Researcher: The surface this nanobody covers is a strand and the neighbouring helices of an archaeal toxin-antitoxin protein, the cytotoxic translational repressor from Methanosarcinales.

The target sequence is: MSYDVLIERNAIREIKKFPKHDIQRIKETLKKLPDFPTGLDVKKLAGTRNIYRVRAGDYRILVELEINTLKVFSVIHRKQAYK

The starting nanobody is: QVQLVESGGGSVQAGGSLRLSCAASGSISSLRVMGWFRQAPGKEREGVAALWIEVSVTYYADSVKGRFTVSLDNAKNTVYLQMNSLKPEDTALYYCAATDTDDGFGLDAGDYFYWGQGTQVTVSA

The predicted pose of the binder on its target:
Amino acid sequence: MSYDVLIERNAIREIKKFPKHDIQRIKETLKKLPDFPTGLDVKKLAGTRNIYRVRAGDYRILVELEINTLKVFSVIHRKQAYK
Amino acid sequence: QVQLVESGGGSVQAGGSLRLSCAASGSISSLRVMGWFRQAPGKEREGVAALWIEVSVTYYADSVKGRFTVSLDNAKNTVYLQMNSLKPEDTALYYCAATDTDDGFGLDAGDYFYWGQGTQVTVSA
Repeated sequence: MSYDVLIERNAIREIKKFPKHDIQRIKETLKKLPDFPTGLDVKKLAGTRNIYRVRAGDYRILVELEINTLKVFSVIHRKQAYK
Repeated sequence: QVQLVESGGGSVQAGGSLRLSCAASGSISSLRVMGWFRQAPGKEREGVAALWIEVSVTYYADSVKGRFTVSLDNAKNTVYLQMNSLKPEDTALYYCAATDTDDGFGLDAGDYFYWGQGTQVTVSA
């Protein structure tokens, strides 16, 4: 089964602030999201029903899993994720 | 040089559906983002939906989320806007747009370099 991948306004704003080479690494992971969770480093966030973290190098892509859709709502650096 | 040609506009009653098409031609291998914008009489042009081509990721204005879907047919070099549950507020001239840089993804019209002539969508109450 393949997911439609959509991105939220906040995640777009976050991605645009990163260095170009980091954006390229994030894009490589985004390309794989339609086949979620196959080939991805995925962790379900504790205390949620449908929120997952997908690793993209030093970044974490936060997604909400809906029927047939993955919604990317945040992309953050590893250090920010531990705050 | 890229040319964009929209089609599929028309008149429909509220609650109805329409599918817009945007055929791209010319130097299209350089395109990175394609999107849809609209302008109602007396209003500023606003972004509706965008497709980040390489990663197949989509973005929608809040006013159309859940009702509109953007997609791409690579074989035909055509982007579509499927519009469901149409409202009178969706009445506008709809434009297809594209840019050749990844930095332009989103709904900021200033980041798009190529524009079609527009196709009219009219939704009656």

How do they meet?

Modeller: All structures and outcomes here are computed predictions, not measurements. Numbering is sequential along each chain, not by an antibody scheme. The binder's CDR2 loop pairs with the target's strand at Val5 and Ile7, and together with CDR3 it meets a helical face bearing Arg9, Ile12, Lys16, Lys20, Lys27, Leu30 and Lys31.

Researcher: What about tyrosine in place of Glu54, with aspartate in place of Tyr59? Glu54 forms salt bridges with the target's Lys27 and Lys31, and Tyr59 rests on its Ile7, Glu8, Arg9 and Ile12.

Modeller: The variant ranks far lower, with no reliable placement on the target. Losing either the acid or the aromatic ring could be responsible.

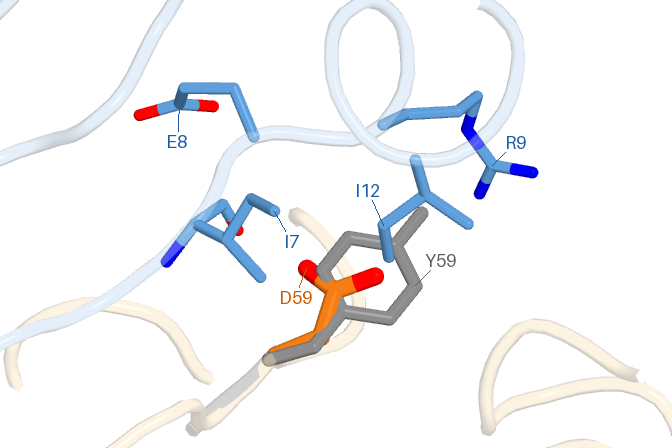
Aspartate in place of Tyr59, overlaid on the earlier pose near target Ile7, Glu8, Arg9 and Ile12, with the old side chain gray, the new orange and target residues blue. The close-ups each come from a single predicted structure, whose polar contacts are dashed; a bond that most other predictions lack is treated as absent in the text.

Researcher: And tyrosine in place of Val57, with tryptophan in place of Asp111? The valine lies against the target's Val5 and Ile7; the aspartate grazes its Lys16.

Modeller: That is predicted to be very harmful, and the binding mode becomes uncertain. Either large ring may crowd the interface.

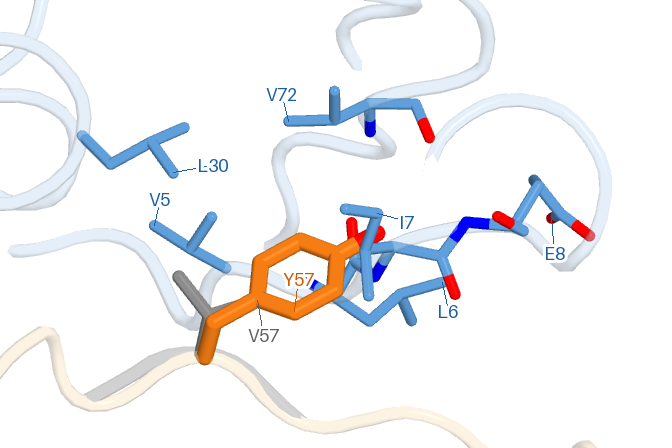
Tyrosine in place of Val57, overlaid on the earlier pose near target Val5, Ile7 and Leu30.

Researcher: What of valine in place of Leu107, a CDR3 residue with no consistent target contact?

Modeller: It ranks far higher and becomes the running best. Val107 nestles against the target's Arg9 and Ile12, while the binder's Asp108 and Asp111 gain salt bridges to Arg9 and Lys16. The shorter side chain probably lets the loop settle closer.

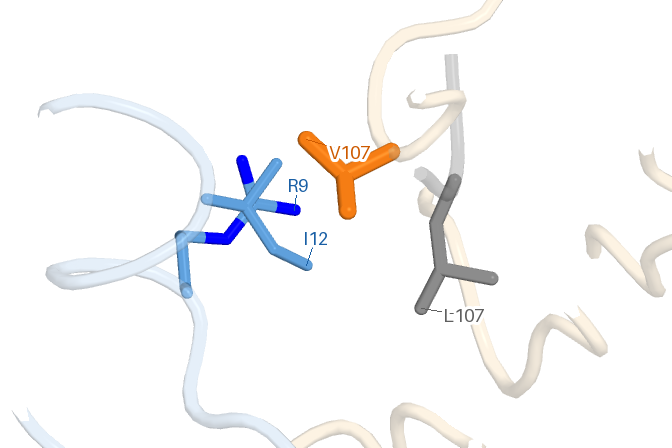
Valine in place of Leu107, with target Arg9 and Ile12.

Researcher: Suppose that design takes tyrosine in place of Val55 and phenylalanine in place of Asp111? Val55 touches the target's Lys27, Leu30 and Lys31, and Asp111 pairs with its Lys16.

Modeller: The variant ranks far lower, and no dependable pose emerges. Crowding at 55 and the missing acid at 111 are both plausible causes.

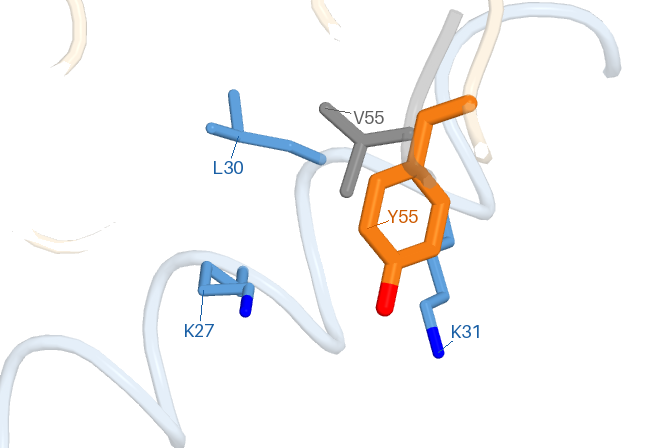
Tyrosine in place of Val55, overlaid on the earlier pose near target Lys27, Leu30 and Lys31.

Researcher: How about glutamate in place of Asp103, which leans on the target's Lys20, and leucine in place of Val107, which meets its Arg9 and Ile12?

Modeller: Together they are predicted to be very harmful. The binder shifts, and although Glu103 pairs with Lys20, Leu107 loses its hold and the salt bridges from Asp108 and Asp111 disappear. That mirrors the earlier gain, implicating leucine.

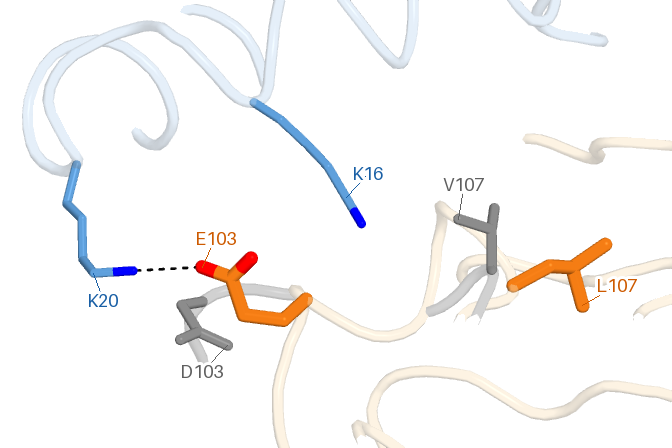
Glutamate in place of Asp103 and leucine in place of Val107, with the old binder overlaid on the new pose near target Lys16 and Lys20.

Researcher: And phenylalanine in place of Trp52, which sits against the target's Lys27 and Leu30?

Modeller: This ranks higher and is carried forward. Phe52 contacts the target's Ile7 and Ile12 instead, and the binder's Asp103 gains a salt bridge to Lys16. The smaller ring seems to fit the hydrophobic patch between strand and helix better.

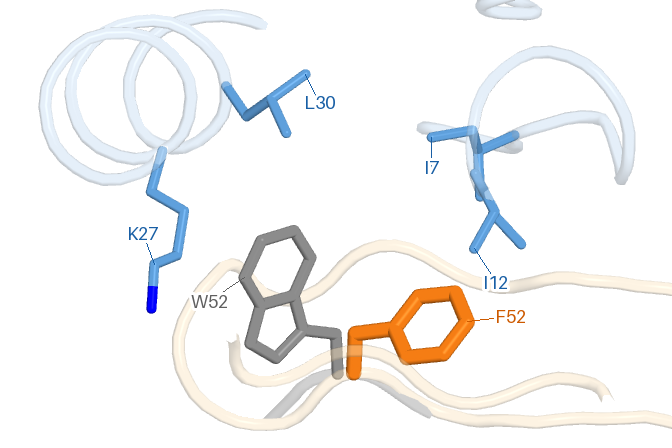
Phenylalanine in place of Trp52, with target Ile7, Ile12, Lys27 and Leu30.

Researcher: What about aspartate in place of Glu54, which bridges to the target's Lys27 and Lys31?

Modeller: It is predicted to be harmless, and the running best stands. The shorter acid pairs only with Lys27, suggesting that the Lys31 bridge is dispensable.

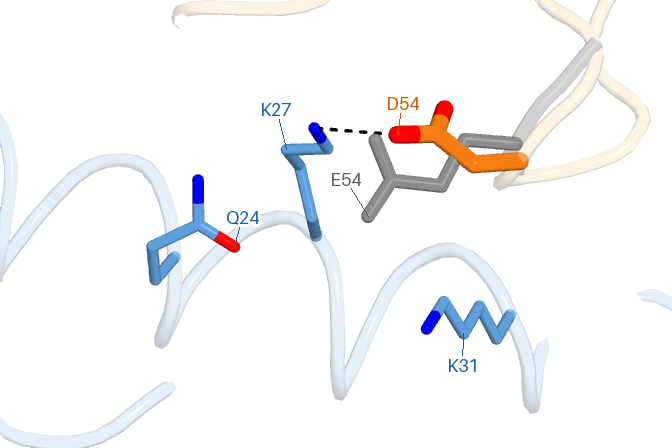
Aspartate in place of Glu54, with target Gln24, Lys27 and Lys31.

Researcher: And glutamine in place of Asp103? The aspartate pairs with the target's Lys16, touches Ile23 and makes a backbone hydrogen bond with Lys27.

Modeller: The ranking hardly moves, so aspartate stays. Glutamine gives up the salt bridge but retains the other two contacts, so charge here appears optional.

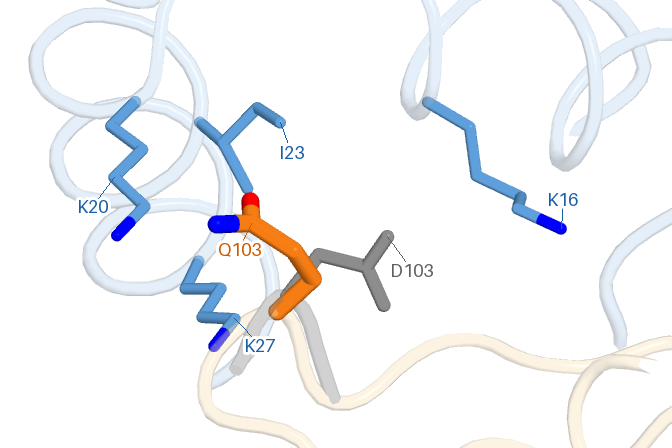
Glutamine in place of Asp103, with target Lys16, Lys20, Ile23 and Lys27.

Researcher: What if aspartate in place of Glu54, by the target's Lys27 and Lys31, comes with tyrosine in place of Val107, by its Arg9 and Ile12?

Modeller: That variant ranks lower. Asp54 still pairs with Lys27 and was harmless alone, so suspicion falls on tyrosine. Yet Tyr107 hydrogen-bonds to Arg9 and touches Ile12 and Arg13, so its contacts don't explain the drop. Like leucine, it may be too large.

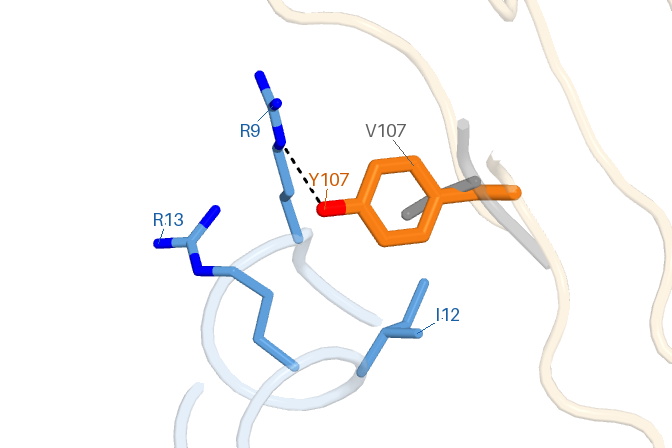
Tyrosine in place of Val107, with target Arg9, Ile12 and Arg13.

Researcher: How does lysine in place of Ser56 fare? The serine only brushes the target's Val5.

Modeller: It is predicted to be harmless and is not kept. Lysine stays just as peripheral, which probably explains the tolerance.

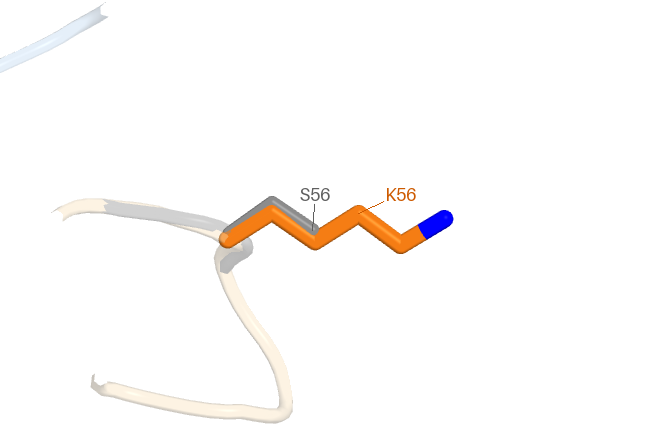
Lysine in place of Ser56, with no target residue near enough to draw.

Researcher: What about alanine in place of Val57, which covers the target's Val5, Leu6 and Ile7, with glutamate in place of Asp108, which pairs with its Arg9?

Modeller: The pair is predicted to be helpful and joins the running best. Ala57 still touches Val5 and Ile7, while Glu108 reaches both Arg9 and Arg13. A snugger fit at the strand or the extra salt bridge could account for it; neither replacement appears alone.

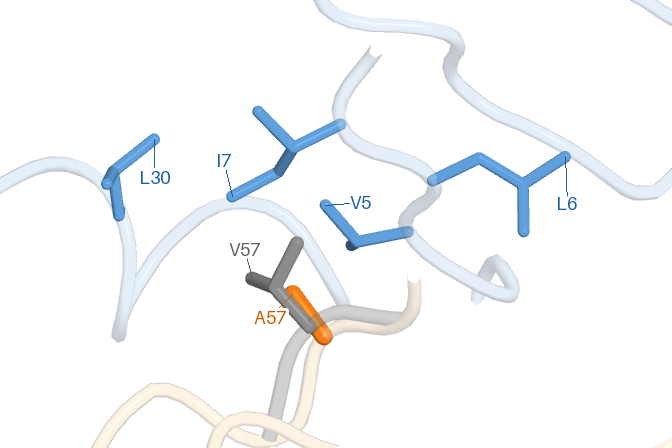
Alanine in place of Val57, with target Val5, Leu6, Ile7 and Leu30.

Researcher: And isoleucine in place of Phe52, with arginine in place of Val55? Phe52 contacts the target's Ile7 and Ile12, and Val55 its Lys27, Leu30 and Lys31.

Modeller: This ranks far lower, without a trustworthy pose. Arginine may be repelled by the lysines, and isoleucine may not fill the ring's space.

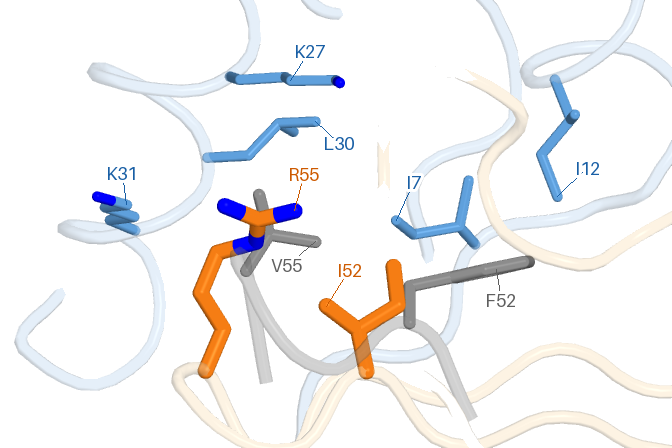
Arginine in place of Val55 and isoleucine in place of Phe52, with target Ile7, Ile12, Lys27, Leu30 and Lys31.

Researcher: What of glutamate in place of Asp111, a salt-bridge partner of the target's Lys16?

Modeller: It ranks about level, so Asp111 remains. The bridge survives, and either length of acid seems to serve.

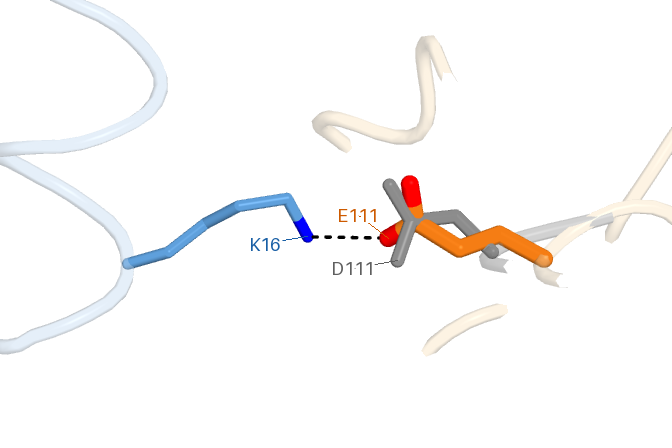
Glutamate in place of Asp111, with target Lys16.

Researcher: How about tyrosine in place of Asp103 and glutamine in place of Phe105? Asp103 meets the target's Lys16, Ile23 and Lys27, while Phe105 lies across its Ile15, Lys16, Lys27 and Leu30.

Modeller: The combination is predicted to be very harmful. Both new side chains make only glancing contact. Losing the broad hydrophobic packing of Phe105 is a likely cause, though Tyr103 may contribute.

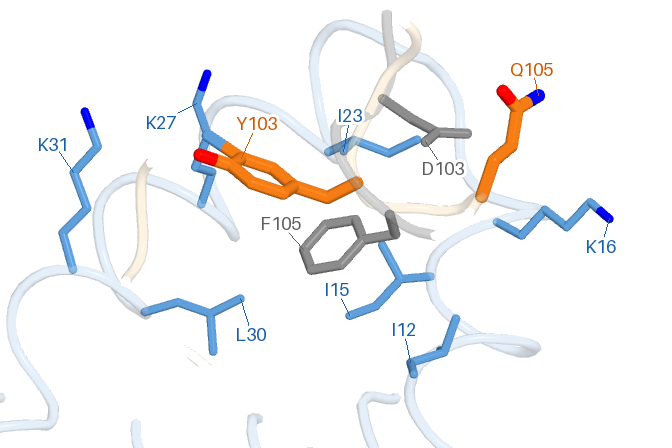
Glutamine in place of Phe105 and tyrosine in place of Asp103, with target Ile15, Lys16, Ile23, Lys27 and Leu30.

Researcher: And leucine in place of Ala57, by the target's Val5 and Ile7, with aspartate in place of Tyr59, which hydrogen-bonds to its Arg9 and rests on Ile12?

Modeller: It ranks far lower. Leu57 additionally reaches Leu30 and Asp59 pairs with Arg9, but the binder's Lys65 loses its bridge to the target's Glu8, and Phe105 leaves Leu30. Added bulk or the missing ring may unsettle the neighbours.

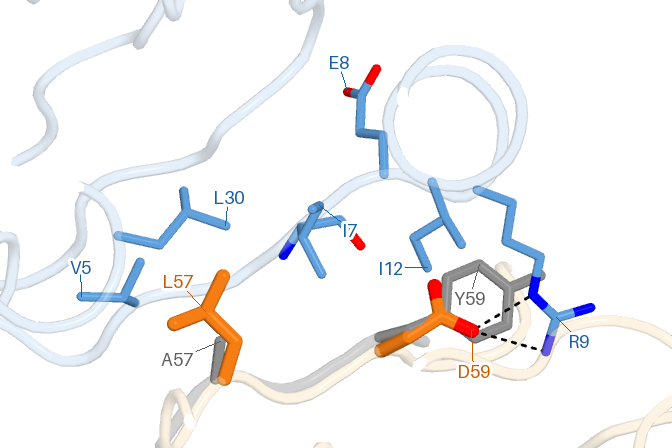
Aspartate in place of Tyr59 and leucine in place of Ala57, with target Val5, Ile7, Arg9, Ile12 and Leu30.

Researcher: What about asparagine in place of Asp103 and aspartate in place of Phe105, the two residues spanning the target's helix from Ile15 to Leu30?

Modeller: This is predicted to be very harmful. Asn103 merely skims Lys16 and Lys20, and Asp105 rests only on Ile12. Since neutral glutamine was tolerated at 103, the lost ring is the likelier cause, despite the positive charge nearby.

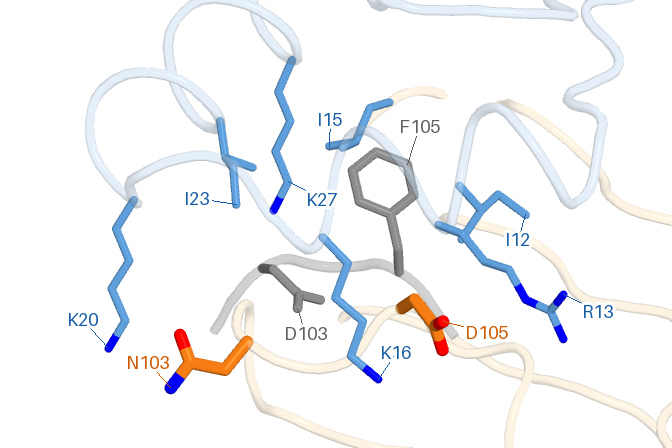
Aspartate in place of Phe105 and asparagine in place of Asp103, with target Ile12, Ile15, Lys16, Lys20 and Lys27.

Researcher: And glutamine in place of Tyr59, on the target's Arg9 and Ile12, with valine in place of Glu108, which bridges to its Arg9 and Arg13?

Modeller: The variant ranks lower. Gln59 touches Ile7 and Arg9, Val108 finds no lasting contact, and the binder's Asp111 loses its bridge to Lys16. The lost salt bridges may matter, but so may the ring.

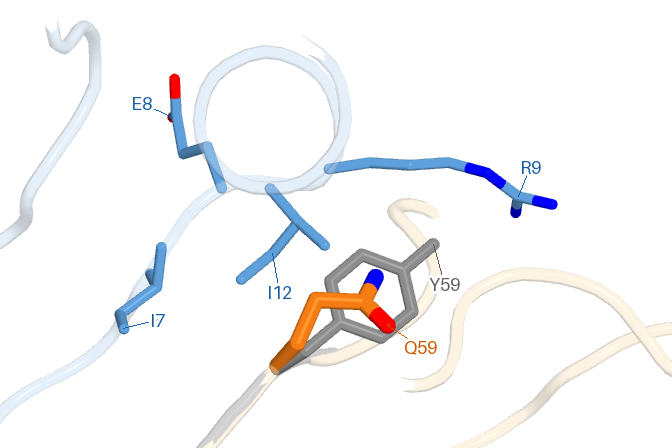
Glutamine in place of Tyr59, with target Ile7, Glu8, Arg9 and Ile12.

Researcher: What of arginine in place of Thr58? The threonine pairs backbone to backbone with the target's Val5 and Ile7, and adds another hydrogen bond to the Val5 backbone.

Modeller: It is predicted to be harmless and is not adopted. The extra bond goes, but the strand pairing persists, which is probably what counts.

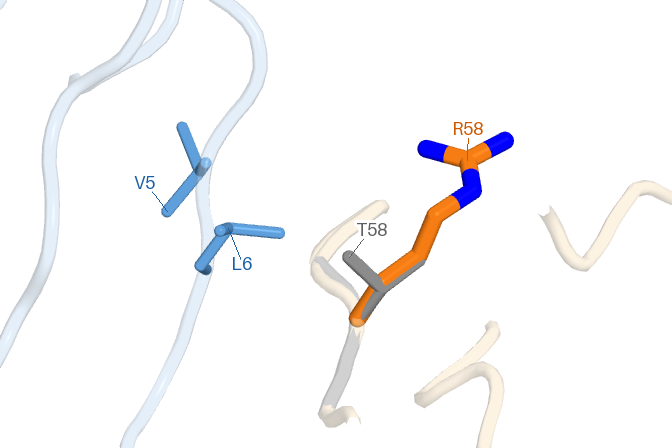
Arginine in place of Thr58, with target Val5 and Leu6.

Researcher: And leucine in place of Thr58, at that same pairing with the target's Val5 and Ile7?

Modeller: The ranking is essentially unchanged, so threonine stays. Leucine keeps the backbone bonds and touches the target's Leu6, to no evident benefit.

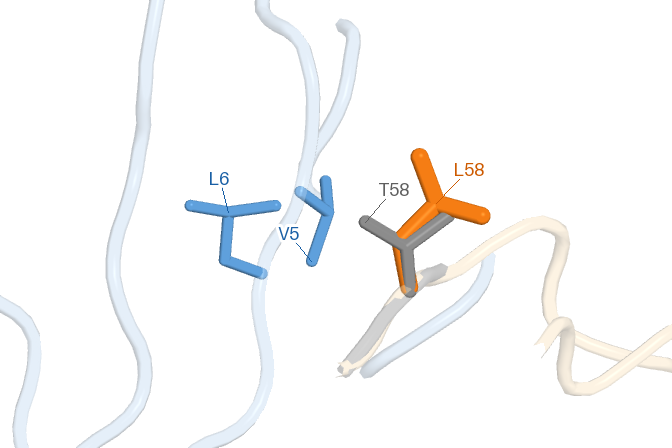
Leucine in place of Thr58, with target Val5 and Leu6.

Researcher: Which design is best overall?

Modeller: The one carrying Phe52, Ala57, Val107 and Glu108. It ranks far higher than the start, with a confidently predicted interface.

Its sequence is: QVQLVESGGGSVQAGGSLRLSCAASGSISSLRVMGWFRQAPGKEREGVAALFIEVSATYYADSVKGRFTVSLDNAKNTVYLQMNSLKPEDTALYYCAATDTDDGFGVEAGDYFYWGQGTQVTVSA

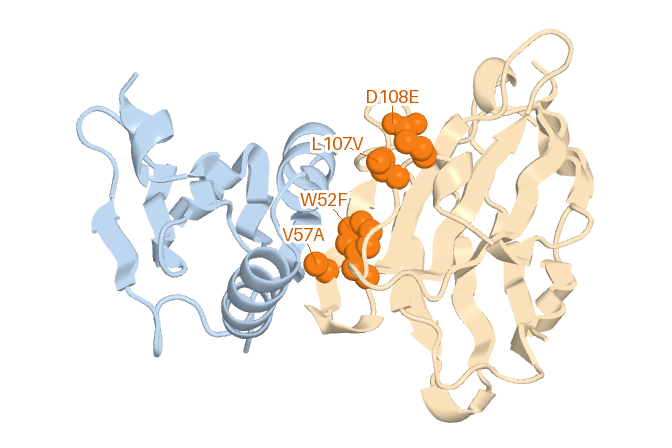
The final complex, with the target pale blue, the binder pale orange and side chains differing from the start as orange spheres.

Researcher: What does this target want from a binder?

Modeller: The predictions favor backbone pairing between binder position 58 and the target's strand, with freedom in that side chain and at 56. They favor well-fitted hydrophobic residues: most clearly valine at 107 against Arg9 and Ile12, and phenylalanine at 52 against Ile7 and Ile12. Paired replacements suggest keeping aromatic rings at 59 and 105 and small side chains at 55 and 57. Acids at 54, 108 and 111 complement the target's lysines and arginines, while 103 tolerates neutral glutamine. The predictions disfavor bulk at 107 and, less certainly, bulk at 55 or 57, hydrophobic replacements for those acids, and polar replacements for the rings.